# Binder Contacts Across the L86–I88, D110–F155 and W157 Surfaces of a Glycosyltransferase Domain

## The target and its site

The target is a glycosyl transferase family 1 domain-containing protein from Zhengella mangrovi; the sequence may be one domain of it. Enzymes of this kind transfer sugar units from activated donors to acceptor molecules.

Target sequence: MRLVPRKRPFAFLEAAAKAKQLLGPGHAAEFTVIGDGPLRARLERRAEELGLRDSLRFAGWLDHEAMRGEYANAAAFVSMATKEALSIATLEALASGLPVVAMKAGGVRDILDGKGAGVLAGTEEEAAIAMSRFLGDRAFRQSHAANTCATVAPFDWGPVLERHLALYRKTQARVRETI

The site combines loops and helix ends. One loop supplies K83, E84, A85, L86 and S87 and leads into a helix carrying I88 and L91. Beside it lie G107, D110 and I111, then P154 and F155, and finally a loop with W157, P159 and V160. The surface is largely nonpolar, with charge at its margins: R6, E84, D110 and R163.

The binder is a 94-residue helical minibinder.

Starting binder sequence: MSERLRELLRFKNPRARKAKKVMREAAEKNGVSLDEVAEIFYDLLEESKGNFVEFFKAAKKELEKLFGVEKDRELQYYFMQFMIEFYNNYMELQ

This is the structural model for those sequences.
Amino acid sequence: MRLVPRKRPFAFLEAAAKAKQLLGPGHAAEFTVIGDGPLRARLERRAEELGLRDSLRFAGWLDHEAMRGEYANAAAFVSMATKEALSIATLEALASGLPVVAMKAGGVRDILDGKGAGVLAGTEEEAAIAMSRFLGDRAFRQSHAANTCATVAPFDWGPVLERHLALYRKTQARVRETI
Amino acid sequence: MSERLRELLRFKNPRARKAKKVMREAAEKNGVSLDEVAEIFYDLLEESKGNFVEFFKAAKKELEKLFGVEKDRELQYYFMQFMIEFYNNYMELQ
């Protein structure tokens, strides 16, 4: 995964800032950017300008096991990508019981449409609203998480999904972007 | 067709390139070239009209028939990565 313009990492920062604003003060909102690339320094500066310094962490490149560890502590997975939107990280998030916010594009649409395991956003504002709901609305989060197992089942080769479901637990609201 | 196959197999990130290497090695052990795998996948994508869910289900069945991947979780992971990257390239060329 990469922090590159085609994956739209600046759009994620804008959506995260808006989602934090919609939640308001007194709510815990944490955001994790996974990946690395030539834009990282600019993204760190932009995050500070947007007031995300205390709410957002840049985790760098993670292998699939480290990614699974991040998913275990998250409320939702977010991708702002509009081209090449599908990644194995999306499937891993669903397998970990993590609802998905994605732009309405590409193969991710085929996976999520009609499944109730996430939100397909038509605009960046819709994505931010979905992010704020997953952070702040436990019932919304839990109902979508409940559908992730069936949604990912066609893509699971063996016991990965079963292991994630057995260990599945949401203890803290968080939003992540991967590329 | 060979130009199209080259573009479909142009995997850019390091994880995708490793998945390509893993697929090539598995295919060669079973007497199949990577180009032949790409032809199969291209045909499956055309049959599914670019629907990822249908493509993945069909491609998974083909790989299980050809390579017997049931007990190799690492192989399964890289095959999934290959299928996703191949699909993304297919959609870019449409």

All structures here are computed, and each change in binding is a model's estimate from predicted interfaces, not a measurement.

In the starting model, binder helix 4 places F52 against target L86, I111 and F155, while the F52 backbone hydrogen-bonds to D110. V53 lies against D110, I111 and F155, and F56 against F155. Helix 5 covers W157 with Q76, F79, M80 and M83, and reaches I88 with Y77, M80, Q81 and I84. Near its end, N88 hydrogen-bonds to the backbone of target L86.

## The helix 5 margin and the helix 4 face

Once R15H and R73H are introduced in step 1, the binder becomes, by prediction, neither a tighter nor a weaker binder. Binder R15 only grazes target M1, W61 and L62, and H15 keeps just the touch on W61. R73 rests against P159 with its positive charge near that of R163; H73 keeps P159 without the close like charge. Binder L63 also gains contact with W157. The even result suggests that the charge at position 73 matters little. The best design so far remains the starting one.

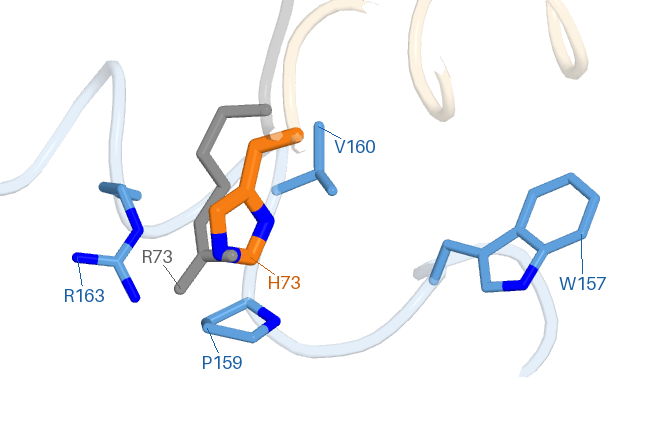
Close-up of R73H, with the old side chain gray, the new one orange, and target residues W157, P159, V160 and R163 blue. The close-ups each come from a single predicted structure, whose polar contacts are dashed; the text counts only contacts that most of the models share.

In step 2, the variant with V53I and Y87M is predicted to bind the target worse. V53 touches target D110, I111 and F155, but I53 keeps only F155. Y87 sits against G107, and M87 has no lasting contact. The unchanged F52 also loses I111. This thinner contact around G107, D110 and I111 probably accounts for the loss, though the two swaps cannot be separated. The best design so far is unchanged.

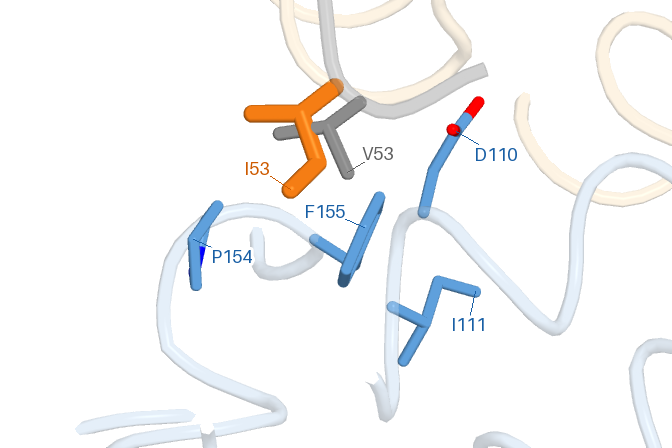
Close-up of V53I with target residues D110, I111, P154 and F155.

In step 3, the binder bearing R15N, F56M, F79Y and E92Y is predicted to engage the target less tightly than the running best does. M56 still meets F155 and Y79 still meets W157, while N15 and Y92 hold nothing lasting; binder E92 had been beside the like-charged E84. Elsewhere, R73 loses P159, K12 moves away from R6, and I84 trades L86 for L91. F52 gains D110 and Y87 gains A85. Losing the aromatic ring of F56 beside F155 is one plausible cost, but no single swap can be blamed. The best design so far stays in place.

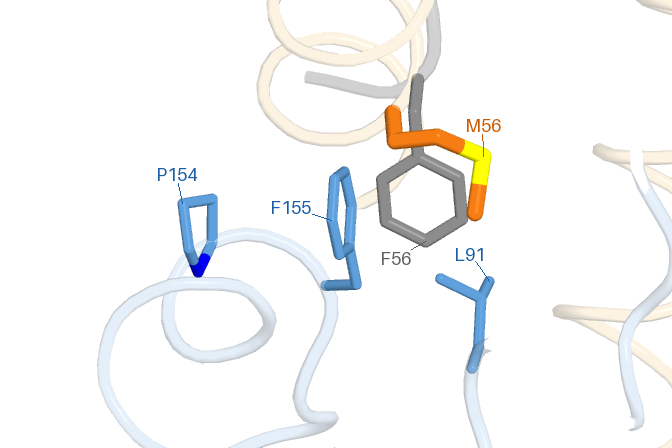
Close-up of F56M with target residues L91, P154 and F155.

## The W157 face and the start of helix 4

In step 4, the predicted affinity conferred by K60I and Q76M equals that of the running best. The side chain of K60 hydrogen-bonds to the backbone of target D156 and lies along W157; I60 keeps only W157. Q76 also covers W157, and M76 adds V160, as does the unchanged M80. Y77 loses H64, and K12 is no longer close to R6. The added nonpolar contact may offset the missing hydrogen bond. Neither swap is carried forward.

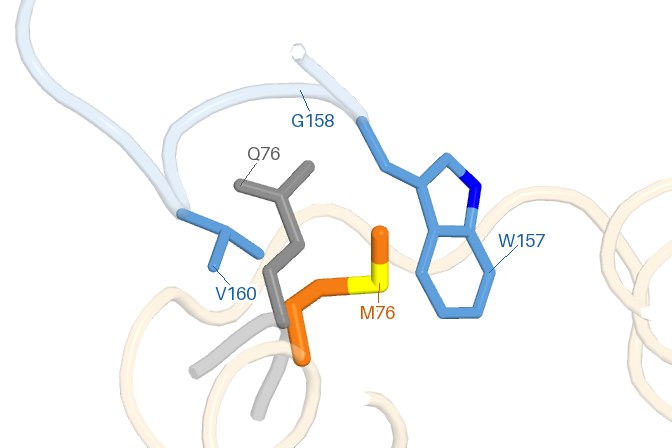
Close-up of Q76M with target residues W157, G158 and V160.

Once R15Q, V69I, R73Q and Y77H are introduced in step 5, the binder is predicted to become neither tighter nor weaker. Q73 keeps P159 and replaces a like-charge approach to R163 with a hydrogen bond. Y77 touches H64 and I88; H77 hydrogen-bonds to H64 but gives up I88. Q15 loses its predecessor's slight touches, I69 makes no contact, and L63 gains W157. The new polar contacts may balance the lost nonpolar one. The best design so far is still the starting one.

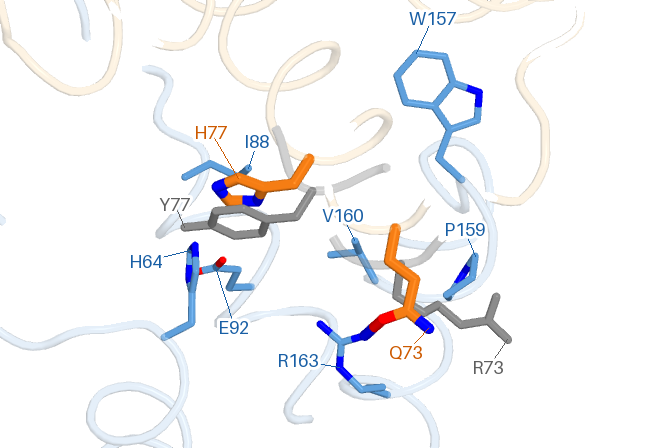
Close-up of Y77H and R73Q with target residues H64, I88, E92, W157, P159, V160 and R163.

In step 6, the variant with F52Y and M80L is predicted to bind the target far worse. Y52 keeps L86 and F155 but loses I111 and the backbone hydrogen bond to D110. L80 gives up W157, keeps I88 and gains L91 and L161. At the edge, binder N88 and E92 both move away from target E84. New contacts do form, from L63 to W157, R73 to V160 and Y77 to target E92, yet they do not compensate in the model. The added polar group of tyrosine may suit the nonpolar pocket around F52 poorly, although M80L came with it. Neither swap is kept.

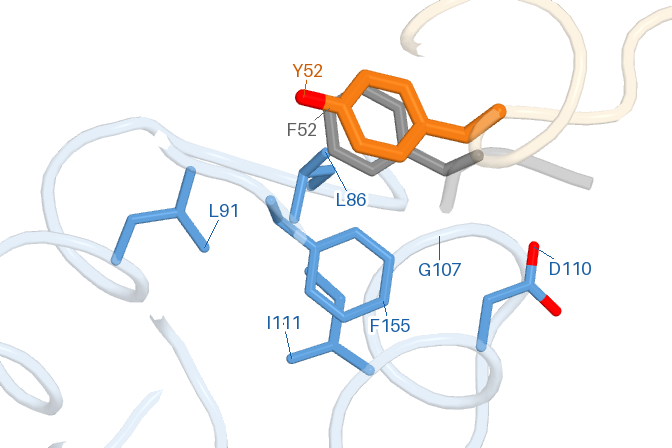
Close-up of F52Y with target residues L86, L91, G107, D110, I111 and F155.

## The outer helices and the edge near D110

In step 7, the binder bearing R15E, K21E, A58G and K71G is predicted to engage the target as tightly as the running best does. K21, A58 and K71 have no lasting target contact before or after the swaps. R15 has only slight touches on M1, W61 and L62, which E15 drops. L63 gains W157. With so little of the interface altered, an even result is unsurprising. The best design so far does not change.

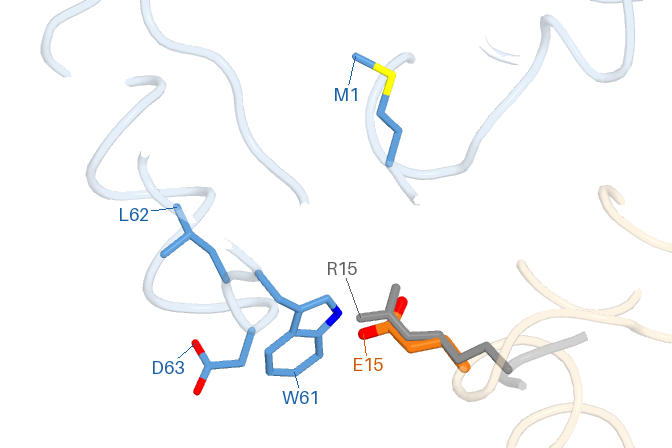
Close-up of R15E with target residues M1, W61, L62 and D63.

In step 8, the predicted affinity conferred by K12Y, K60T, V69I and Y87T trails that of the running best. K12 sits near the like-charged R6, and Y12 merely brushes R2 and R6. T60 retains W157 but loses the hydrogen bond to the D156 backbone. T87 moves from G107 to A85, and I69 touches nothing. M80 gains F155, while F52 loses I111. As in step 2, contact shrinks at both G107 and I111, which may explain the decline without showing which swap causes it. The best design so far is retained.

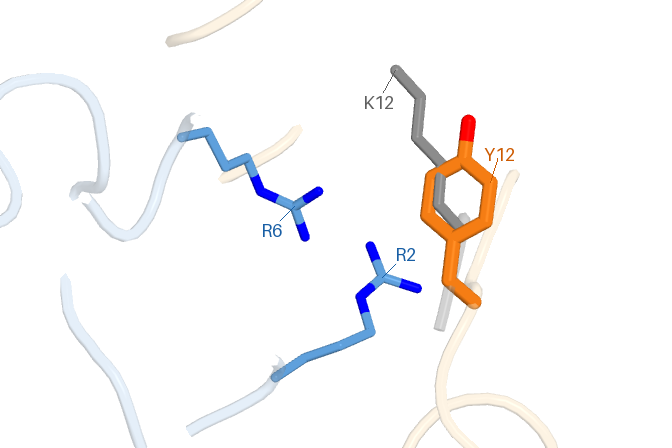
Close-up of K12Y with target residues R2 and R6.

Once N51K, V53N, M83I and E92V are introduced in step 9, the binder is predicted to become neither a tighter nor a weaker one. The side chain of N53 hydrogen-bonds to the D110 backbone and keeps D110 and F155, but loses I111. K51 grazes D110 much as N51 does, I83 still covers W157, and V92 touches E84 without a like charge. F52 gains D110, L63 gains W157, and R73 forms a salt bridge with E162, while K60 loses its hydrogen bond to D156. The polar gains at N53 may offset its lost nonpolar contact. None of the four swaps is carried forward.

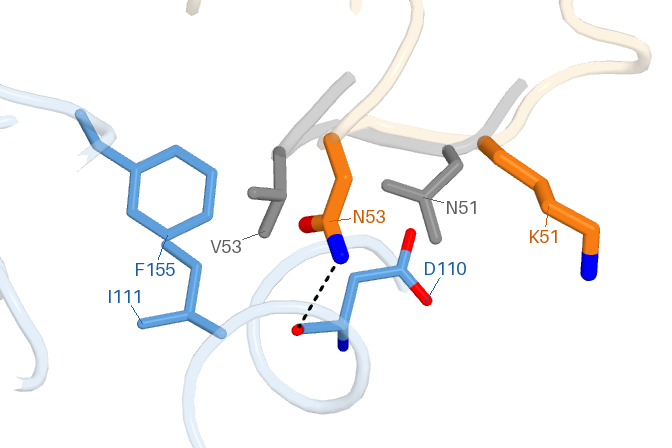
Close-up of V53N and N51K with target residues D110, I111 and F155.

## The middle of helix 5

In step 10, the variant with A16G, K49G, M80I and M83R is predicted to bind the target far worse. I80 keeps W157 but loses I88, and R83 loses W157 altogether. Q76 and K60 also come away from W157, with K60 now in a salt bridge with D156 instead of hydrogen-bonded to its backbone. Positions 16 and 49 make no lasting contact in either design. A charged R83 is probably a poor match for the aromatic W157, but the swaps are not isolated. The best design so far stands.

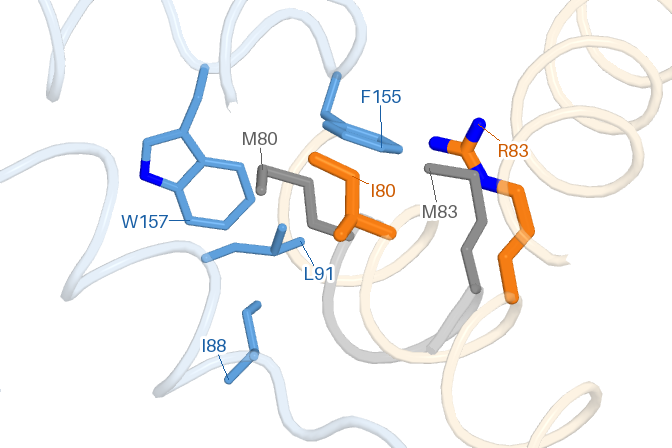
Close-up of M80I and M83R with target residues I88, L91, F155 and W157.

In step 11, the binder bearing V53M and I84Y is predicted to engage the target far less tightly than the running best does. The model gives no trustworthy placement for this variant, so its new contacts cannot be read. In the best design so far, V53 lies against D110, I111 and F155, and I84 against L86, S87 and I88. Both replacements are larger, so crowding is a reasonable but unproven explanation. Neither is carried forward.

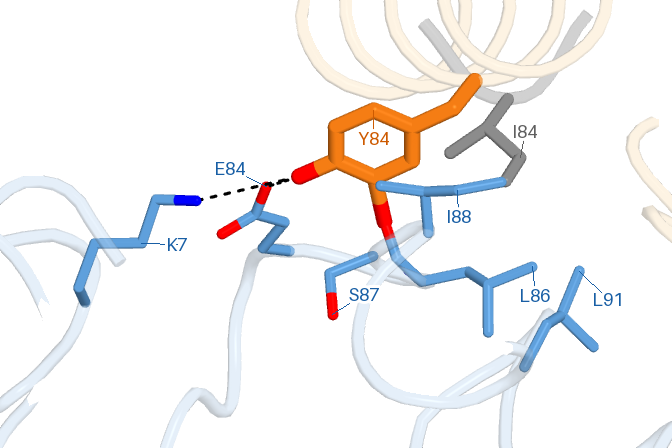
Close-up of I84Y with target residues K7, E84, L86, S87, I88 and L91.

In step 12, the predicted affinity conferred by L5V, R15E, V69I and E92A equals that of the running best. Position 5 makes no contact either way, and E15 only brushes W61. I69 now reaches W157, as does the unchanged L63. A92 removes both the contact and the like-charge approach to target E84. The balance suggests that binder E92 adds little there. The best design so far is still the starting one.

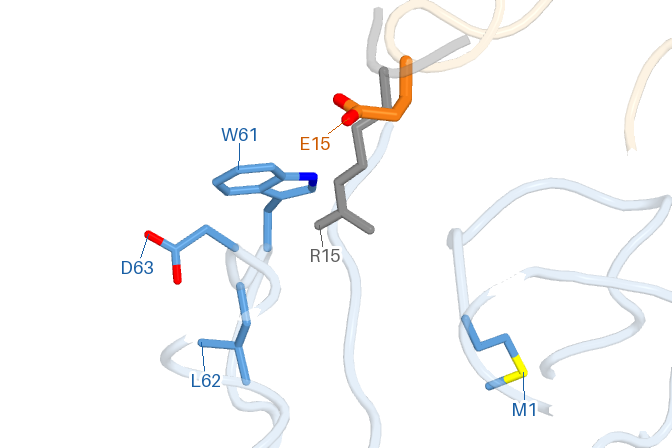
Close-up of R15E with target residues M1, W61, L62 and D63.

Once F55W, V69I, F79V and M80L are introduced in step 13, the binder becomes, by prediction, a tighter binder. L80 exchanges W157 for L91 while keeping I88. I69 gains W157, and V79 holds the W157 contact that F79 had. W55, like F55, touches nothing on the target. F52 gains G107 and D110, although M83 loses W157. Nonpolar L80 beside I88 and L91 may contribute, but the four swaps share the credit. All four are carried forward in the new best design so far.

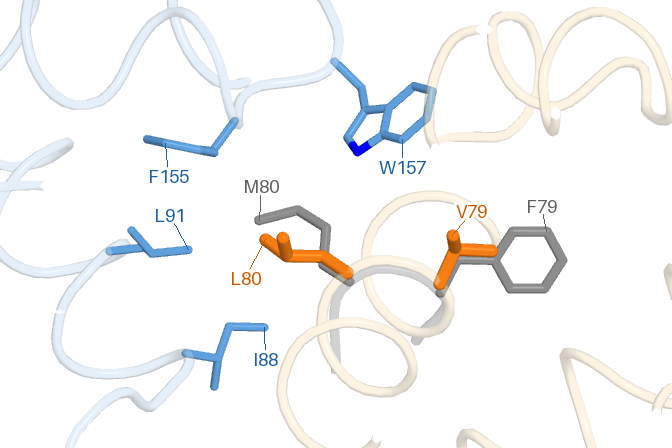
Close-up of M80L and F79V with target residues I88, L91, F155 and W157.

In step 14, the variant with Q76L and Y87D is predicted to bind the target better. Q76 lies against W157; L76 keeps that contact and adds V160. D87 only skims G107, where Y87 had a fuller contact. Binder E92 shifts from the like-charged E84 to K83. Nonpolar L76 plausibly suits W157 and V160 better than the polar glutamine, while the share due to Y87D remains open. Both swaps join the best design so far.

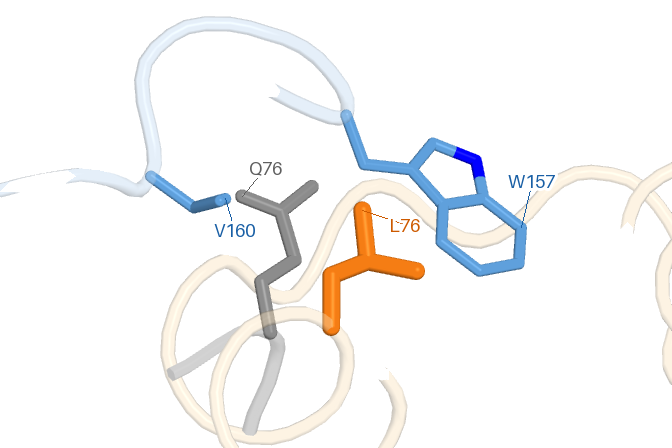
Close-up of Q76L with target residues W157 and V160.

## The pocket around F52

In step 15, the binder bearing F52R, V79I, M83L and E92N is predicted to engage the target far less tightly than the running best does. No dependable placement emerges, so only the previous contacts can be described. F52 meets L86, G107, D110, I111 and F155, with its backbone hydrogen-bonded to D110; V79 and M83 cover W157, and binder E92 meets K83. Charged arginine is likely a poor substitute for phenylalanine in this mostly nonpolar setting. The best design so far is kept.

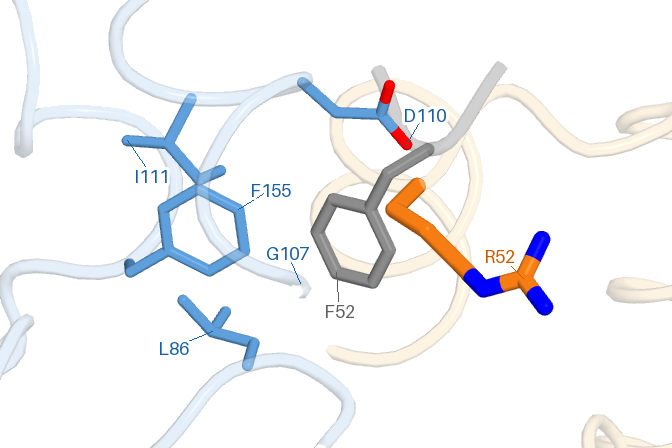
Close-up of F52R with target residues L86, G107, D110, I111 and F155.

In step 16, the predicted affinity conferred by F52W, V53Y, L76W and I84E trails that of the running best by a wide margin. Again the model offers no reliable placement. The swaps alter F52's pocket, V53's contacts with D110 and F155, L76's with W157 and V160, and I84's with L86, S87 and I88. Three bulkier side chains and one new charge may fit this surface badly, but their effects cannot be divided. None is retained.

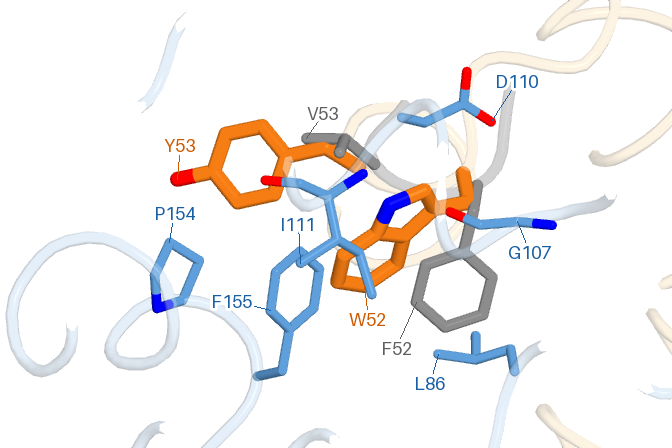
Close-up of F52W and V53Y, with the variant laid onto the earlier design's pose, and target residues L86, G107, D110, I111, P154 and F155.

Once F52K, V53I, L76I and M83V are introduced in step 17, the binder becomes, by prediction, a far weaker binder. Here too, the modelled placement is too uncertain to interpret. The original F52 and V53 line the D110–F155 side, while L76 and M83 cover W157. Because I76 and V83 remain nonpolar, the positive charge of K52 is the more likely problem, though this is not isolated. The best design so far is unchanged.

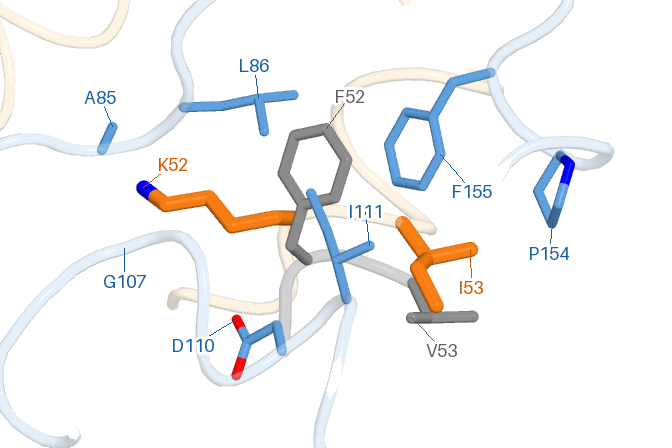
Close-up of F52K and V53I with target residues A85, L86, G107, D110, I111, P154 and F155.

## The final interface

The overall best is the design from step 14, carrying F55W, V69I, Q76L, F79V, M80L and Y87D. It is predicted to bind far better than the starting design, and its modelled interface is confident.

Final binder sequence: MSERLRELLRFKNPRARKAKKVMREAAEKNGVSLDEVAEIFYDLLEESKGNFVEWFKAAKKELEKLFGIEKDRELLYYVLQFMIEFDNNYMELQ

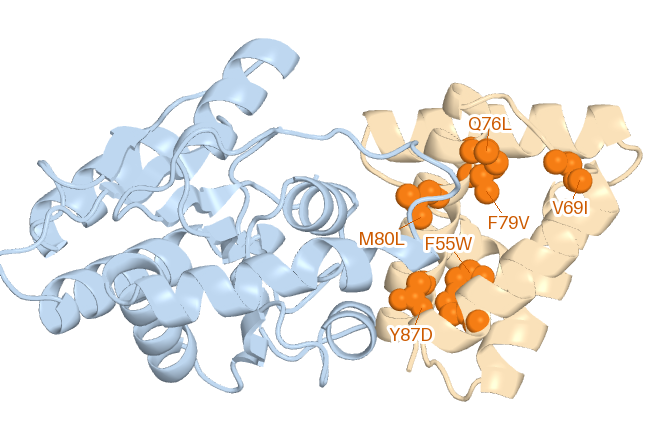
The whole final complex, with the target pale blue, the binder pale orange, and side chains that differ from the start shown as orange spheres.

## What this target wants from a binder

The predictions favor phenylalanine at position 52, against L86, G107, D110, I111 and F155. Tyrosine, arginine, tryptophan and lysine there all appear in far weaker combinations, although never alone. Beside it, position 53 seems to favor a compact side chain: valine is retained, asparagine appears in an even result, and isoleucine, methionine and tyrosine appear only in weaker ones. Keeping F56 near F155 is also sensible, though its one replacement was not isolated.

Around W157, the predictions favor nonpolar cover from positions 63, 76, 79 and 83. L76 also reaches V160, and R83 is best avoided. At position 80, leucine suits I88 and L91 in the final design; its appearance in the failed pair with F52Y shows that it does not rescue a poor partner. I84 is worth keeping against L86, S87 and I88, since both replacements occur in far weaker combinations. N88, never varied, supplies a hydrogen bond to the L86 backbone.

The margins look more forgiving. Position 73 accepts histidine or glutamine, and position 15 accepts several changes, without a clear predicted cost. Like charges remain near R6 and E84, so easing them is a reasonable idea, but these results do not establish a benefit.